Target, a halobacterial output domain-containing protein from Salinadaptatus halalkaliphilus (possibly one domain of it): MSDPTESQSHTTTRPISERVIRAVASHEGRDPLDLEPPLYDAINPESLDALFKQDTVDGRLTFEWQGYRIDVTADGSVDLTKR

Starting binder, a nanobody: DVQLVESGGGLVQAGGSLRLSCAASGFTDDNSVMYWGRQAPGKGREWVSGIILPNGGKAYASSVKGRFTISRDNAKNTLYLQMNNLKPEDTALYYCVKLPLTRLYSYKVHEVSDYWGQGTQVTVSS

Backbone model:
Amino acid sequence: MSDPTESQSHTTTRPISERVIRAVASHEGRDPLDLEPPLYDAINPESLDALFKQDTVDGRLTFEWQGYRIDVTADGSVDLTKR
Amino acid sequence: DVQLVESGGGLVQAGGSLRLSCAASGFTDDNSVMYWGRQAPGKGREWVSGIILPNGGKAYASSVKGRFTISRDNAKNTLYLQMNNLKPEDTALYYCVKLPLTRLYSYKVHEVSDYWGQGTQVTVSS
Repeated sequence: MSDPTESQSHTTTRPISERVIRAVASHEGRDPLDLEPPLYDAINPESLDALFKQDTVDGRLTFEWQGYRIDVTADGSVDLTKR
Repeated sequence: DVQLVESGGGLVQAGGSLRLSCAASGFTDDNSVMYWGRQAPGKGREWVSGIILPNGGKAYASSVKGRFTISRDNAKNTLYLQMNNLKPEDTALYYCVKLPLTRLYSYKVHEVSDYWGQGTQVTVSS
């Protein structure tokens, strides 16, 4: 159930790993499909998707990938800082 | 036999420190997510801090960030929570949880249970 006409990025059901990939691809100006390597060098993507329990309302993960500091919060928000 | 056993709790004055341990047995080293939760008397469970193994990130609830540090000793298969600058509101039963490997692949299938320890009590006096 996705609403393509809304700016509700937090209401999509996309896994956090997919949101991270899309955020990096967007910042690099590239197609996400062209940036679909495993995150295993930095973080296990399946583990990233499972880290916060479904009912977690508060939590923040920080890691680095592809020269970015990546901050992910339990609500699914992704912030990038280029390093 | 999968088993999680917490230790290191106790009574401490506000401003003090404790280090909690969660000894895990019956797991392979490639199990990928562990976390600490806590439950104060009469309150719901609160997620506190998590770690993605073996080399992944560490995560914290905002209420403990900067005061608590999660870590893992792979050689001892032990998860730690270093708790500094403790406050009375940190008083709770602290428990560790480990997600089984099959749950990591089955985000669409909710049938695999997490493994839970019984907890260790932390009491912070003012």

The site spans helical target residues, including I43, S47 and L51's neighbours, a loop carrying F52 and K53, and a strand through R60 and L61. The nanobody initially covers target L51 with V33, W47 and I52, while its Y60 forms a backbone hydrogen bond with target R60. Numbering is sequential along each chain.

All structures and outcomes here are computed, not measured, and come from comparing predicted interfaces. Each candidate carries substitutions in the nanobody and is judged against the parent sequence, the best design so far.

What does S32Y+Y105N+D114T do?

Prediction: It ranks lower and has no reliable placement on the target. In the parent, D114 in CDR3 forms a salt bridge with target K53, whereas S32 and Y105 make little contact. Losing that charge is a plausible cause.

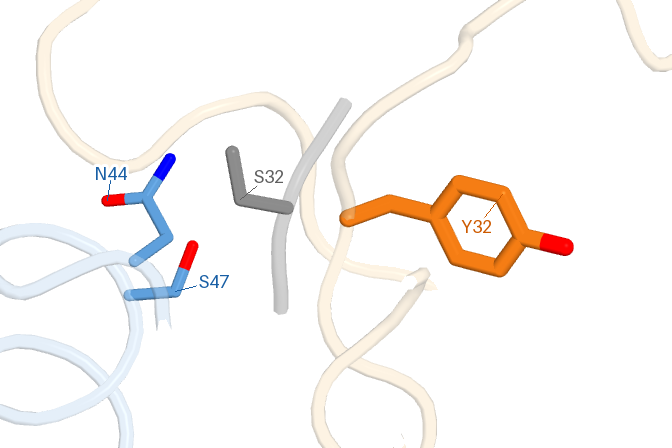
S32Y near target N44 and S47, with the old side chain gray, the new one orange and target residues blue. In every panel, a dashed line is a polar contact in that particular model; the text follows the consensus of the predictions, so the two can differ.

How does S32T+A59G+L99F fare?

Prediction: Predicted affinity decreases, and the pose becomes uncertain. A59 in CDR2 originally rests against target F52 and L61, and L99 in CDR3 against target A50. Removing a methyl group or adding a ring could disturb this hydrophobic fit.

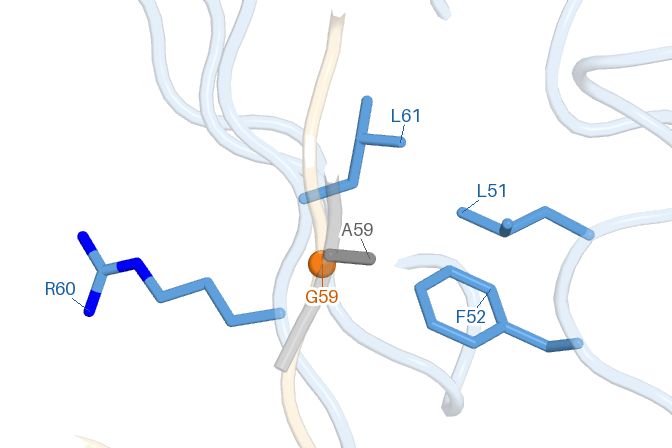
A59G beside target F52 and L61.

What about P54I alone?

Prediction: This candidate ranks far lower, with no dependable pose. P54 in CDR2 has no steady target contact, so contacts do not explain the loss. Proline may help shape the loop.

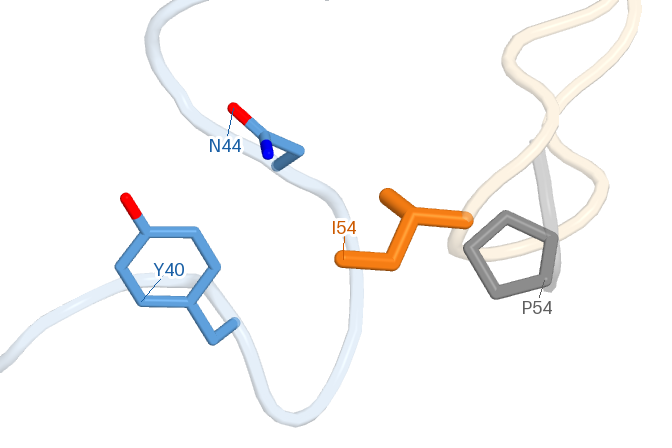
P54I, overlaid on the parent's pose, near target Y40 and N44.

What follows from G57I+K58P+Y105G?

Prediction: The nanobody is predicted to bind much more weakly, and its placement is unresolved. Its original G57 and K58 in CDR2 lightly touch target L61 and T62. Proline could distort the backbone beside that strand, though its effect is not isolated.

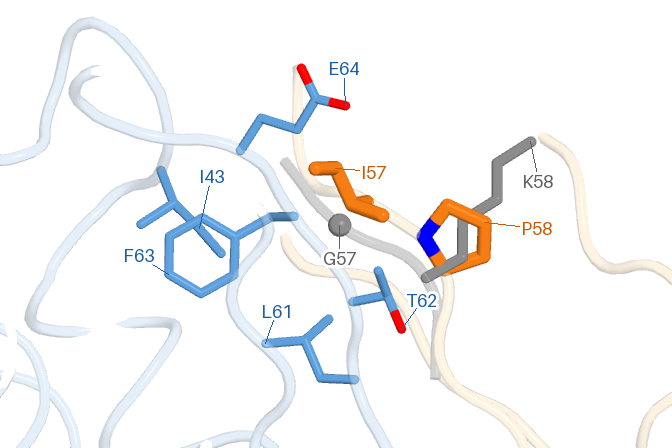
G57I+K58P, overlaid on the parent's pose, by target I43, L61 and F63.

How does Y35L+I52Y+K58Q compare?

Prediction: It ranks far lower and cannot be placed confidently. The parent's I52 in CDR2 nestles among target I43, S47, L48 and L51, where tyrosine may be too bulky. Y35L also removes the CDR1 ring that meets target K53.

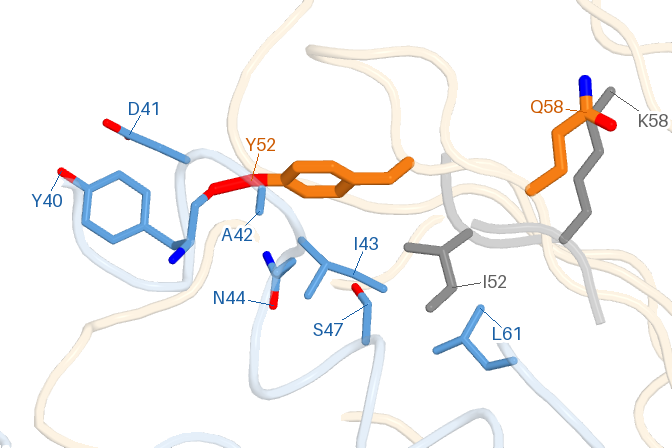
I52Y+K58Q with target I43, S47 and L61.

What happens with G50L+A59V+L104H?

Prediction: Predicted affinity decreases sharply, leaving no trustworthy pose. In the parent, G50 grazes target L51, A59 meets target F52 and L61, and L104 meets target E46. Enlarging the small CDR2 residues may crowd the interface.

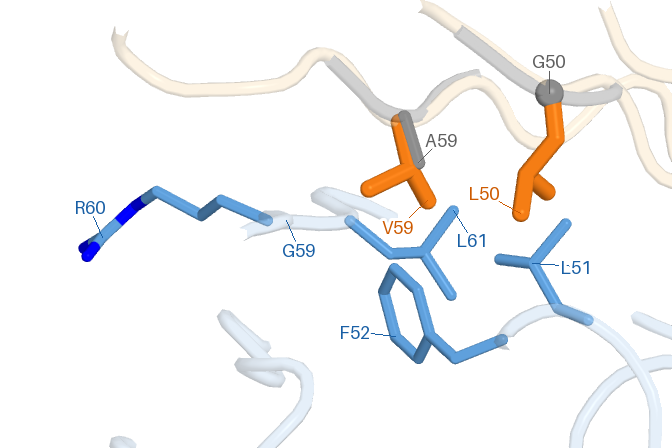
G50L+A59V, overlaid on the parent's pose, near target L51, F52 and L61.

What is the effect of G57E?

Prediction: The candidate ranks far lower, without a settled pose. Binder G57 lies next to target I43 and L61, hydrophobic neighbours that probably suit a charged carboxylate poorly.

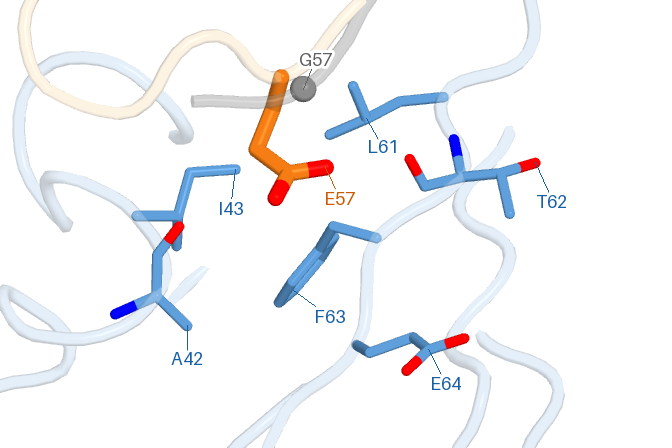
G57E, overlaid on the parent's pose, beside target I43, L61 and E64.

Where does S32G+G57I+V112L rank?

Prediction: It ranks higher and becomes the parent sequence. Where glycine made only glancing contact, I57 presses against target I43, L61 and F63, plausibly filling a hydrophobic patch. G32 still just brushes target S47, and position 112 makes no steady contact. Binder L101 also gains contact with target S47, and binder K65 no longer lies near the like-charged target R69. The earlier loss with G57I therefore seems to reflect the accompanying substitutions.

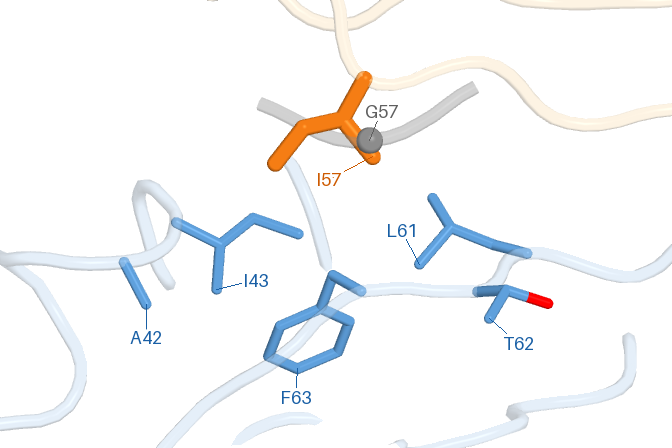
G57I among target I43, L61 and F63.

What does I57M do to this parent?

Prediction: Predicted affinity decreases greatly, and the pose is uncertain. Methionine is hydrophobic too, but longer and more flexible, suggesting that the fit against target I43, L61 and F63 depends on isoleucine's branched shape.

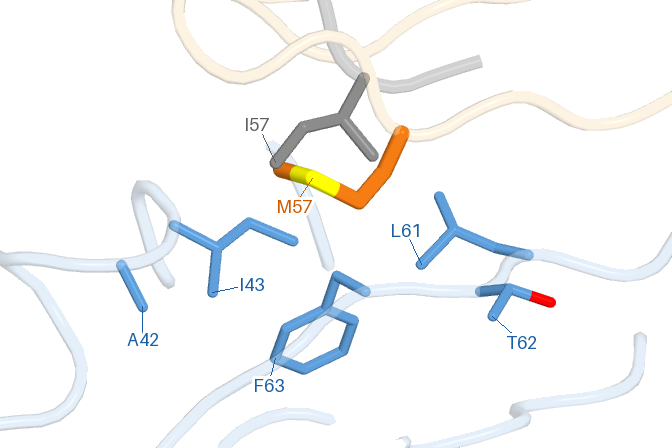
I57M beside target I43, L61 and F63.

How does I52R+L99F+L104V fare?

Prediction: It ranks far lower, with no reliable placement. Arginine would put a charge where binder I52 meets target I43 and L51, a likely penalty. The CDR3 substitutions, near target A50, K53 and E46, may contribute.

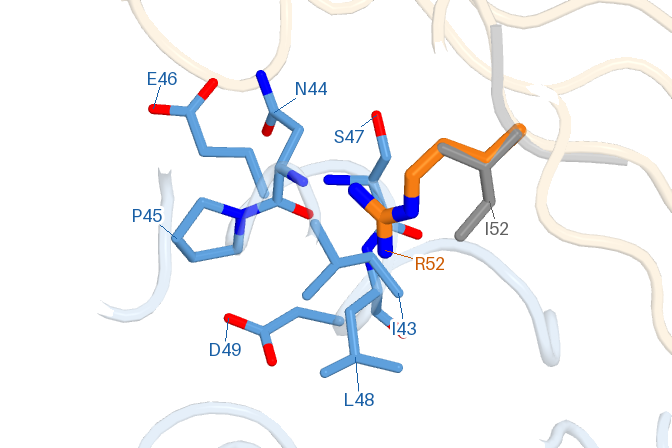
I52R, overlaid on the parent's pose, near target I43, S47 and L48.

What about I57Y+A59P+L101I?

Prediction: Much weaker binding is predicted, and the new contacts are unresolved. The parent's I57 and A59 both lean on target L61, and its L101 in CDR3 meets target E46 and S47. A large ring and a proline may not fit beside the target strand.

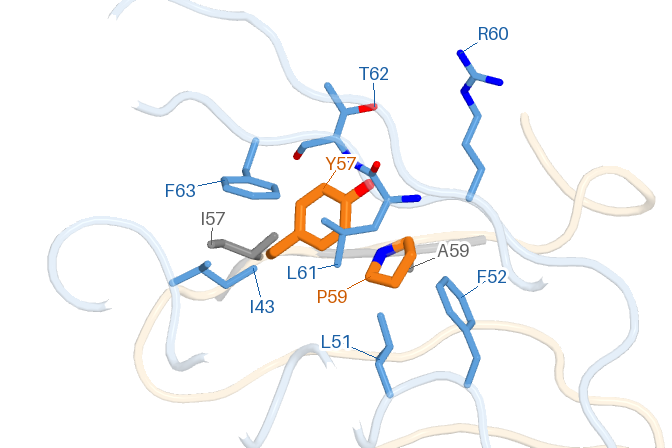
I57Y+A59P, overlaid on the parent's pose, by target F52, L61 and F63.

What comes of G32L+Y35R+A59P?

Prediction: This candidate ranks far lower and lacks a dependable pose. Arginine replaces the tyrosine lying against target K53, possibly causing repulsion. Proline could strain the backbone where A59 meets target F52 and L61.

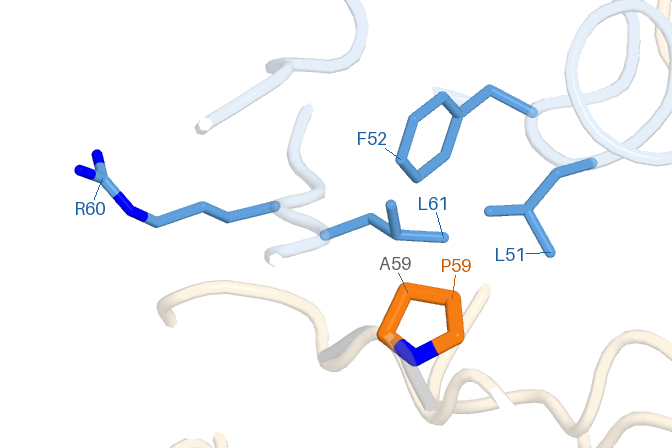
A59P, overlaid on the parent's pose, near target F52 and L61.

What is the effect of V33A?

Prediction: Predicted affinity increases, and the substitution is carried forward. This CDR1 residue now only skims target S47 and L51. Meanwhile binder N31 gains a backbone hydrogen bond to target N44, and binder I52 reaches target L61. Binder N55 loses its hydrogen bond to target A42, and L101 its contact with target S47. The smaller side chain may let the interface settle differently.

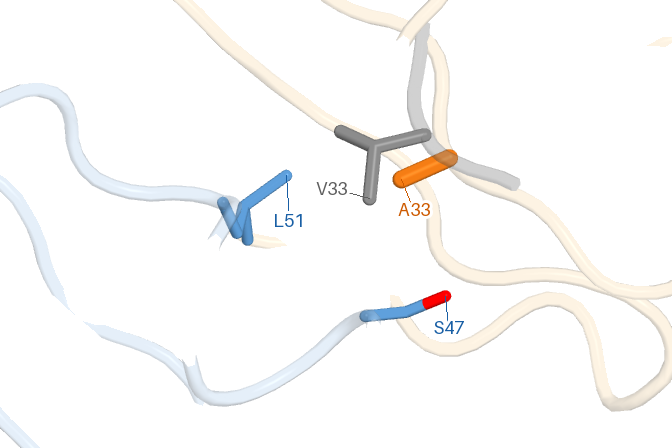
V33A next to target S47 and L51.

How does L53M+N55V+L99F compare?

Prediction: It ranks far lower. F99 keeps leucine's contact with target A50 but exchanges target L51 for K53, and binder K65 approaches the like-charged target R60. CDR2 positions 53 and 55 remain peripheral. These shifts hardly explain so large a loss.

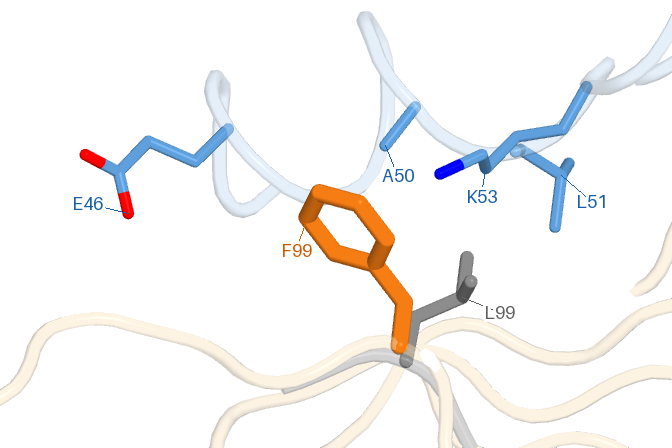
L99F near target A50, L51 and K53.

What happens with N31H+Y35V+D114S?

Prediction: Predicted affinity decreases steeply. H31 lacks asparagine's backbone hydrogen bond to target N44, V35 no longer reaches target K53, and S114 loses the salt bridge to that lysine. Leaving target K53 without these partners probably matters.

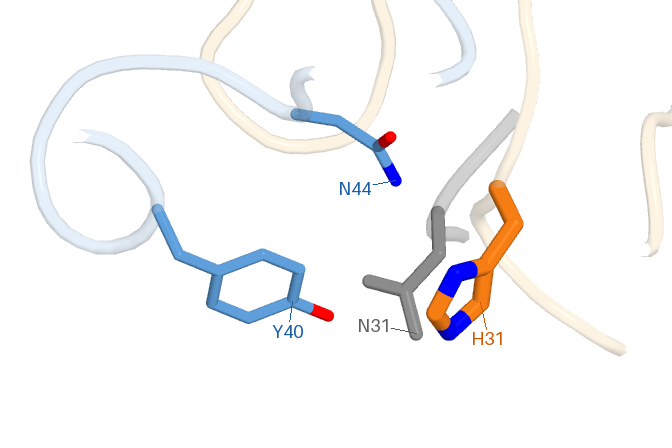
N31H beside target Y40 and N44.

What does A33P+L99V+R103Y do?

Prediction: The candidate is predicted to bind more tightly and becomes the parent sequence. P33 sits against target S47, A50 and L51 more fully than alanine did, while the shorter V99 withdraws to light contact with target A50 and K53. Position 103 in CDR3 still has no steady contact, and binder N31 loses its bond to target N44. Proline's compact ring may suit the helix surface, but no substitution is isolated.

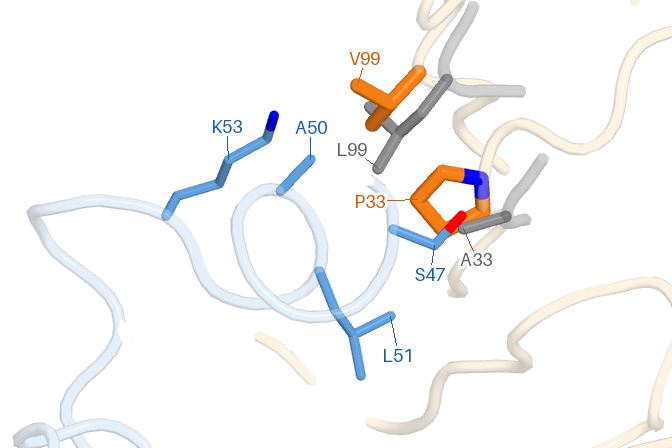
A33P+L99V with target S47, A50, L51 and K53.

What about K58R?

Prediction: The ranking is essentially unchanged, so the parent stays. Either positive side chain only brushes target R60, L61 and T62. Binder P33 loses contact with target A50 and L51 at no evident cost.

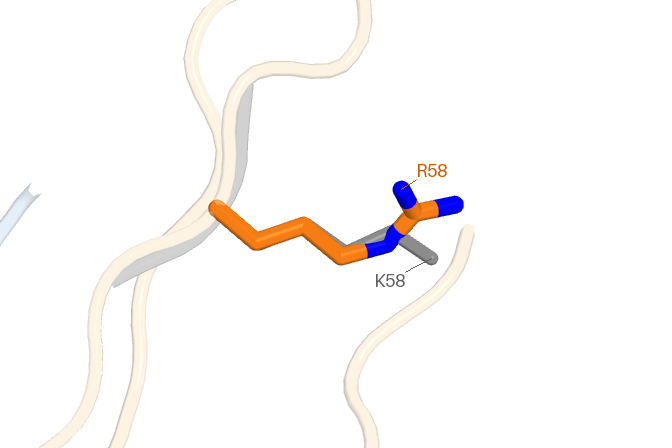
K58R, with no target residue close enough to draw.

Where does Y35W+L101F+D114E rank?

Prediction: It ranks lower. F101 keeps target E46 and adds S47, but W35 shifts from target K53 to L51, and binder P33 loses target A50 and L51. E114 retains the charge without the salt bridge, suggesting that side-chain length matters.

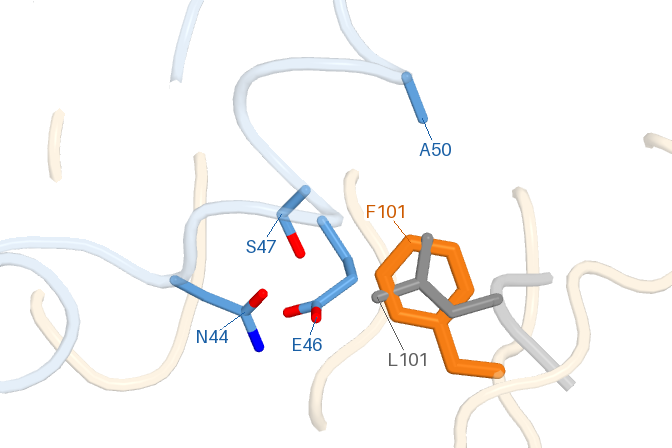
L101F near target E46 and S47.

How does K58L+V99T+D114T fare?

Prediction: It is predicted to bind much more weakly. Binder positions 58 and 99 keep their light contacts, while T114 replaces the salt bridge to target K53 with a hydrogen bond. A neutral partner may be a poor substitute for aspartate.

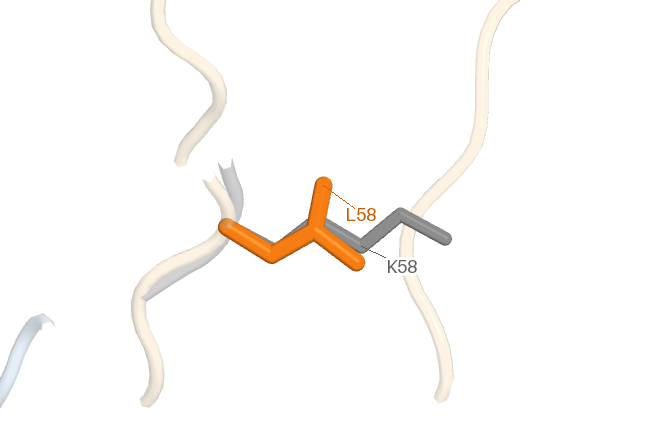
K58L, with no target residue near enough to show.

The best design ranks far higher than the start and has a confidently predicted interface. It carries S32G+V33P+G57I+L99V+R103Y+V112L: DVQLVESGGGLVQAGGSLRLSCAASGFTDDNGPMYWGRQAPGKGREWVSGIILPNGIKAYASSVKGRFTISRDNAKNTLYLQMNNLKPEDTALYYCVKVPLTYLYSYKVHELSDYWGQGTQVTVSS

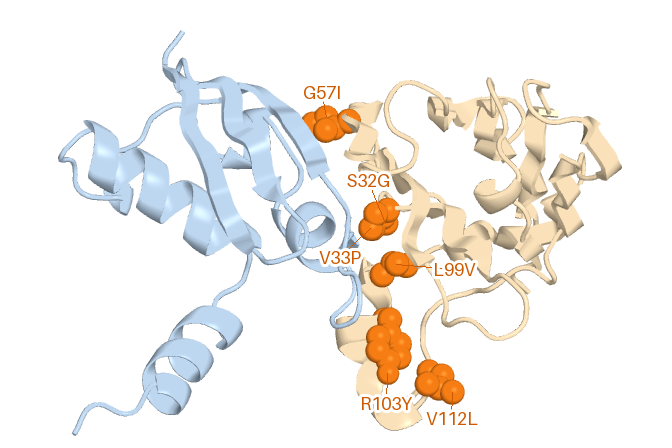
The final complex, with the target pale blue, the binder pale orange and side chains that differ from the start as orange spheres.

What does this target want from a binder?

The predictions favor closely fitted hydrophobic side chains in CDR2: I52 against target I43, L48, L51 and L61, branched I57 against target I43, L61 and F63, and small A59 against target F52 and L61. They also favor a compact residue, alanine or proline, at binder position 33, facing the target helix.

Binder Y35 and D114 flank target K53 with an aromatic ring and a short acidic side chain. Every candidate replacing either ranks lower, although always alongside other substitutions. The unaltered framework adds hydrogen bonds from W47, Y60 and S62 to target L51, R60 and D58, respectively.

Single substitutions argue against glutamate or methionine at binder position 57 and isoleucine in place of P54. Combined ones suggest, less firmly, avoiding bulk or charge at 52, proline at 58 or 59, and phenylalanine at 99.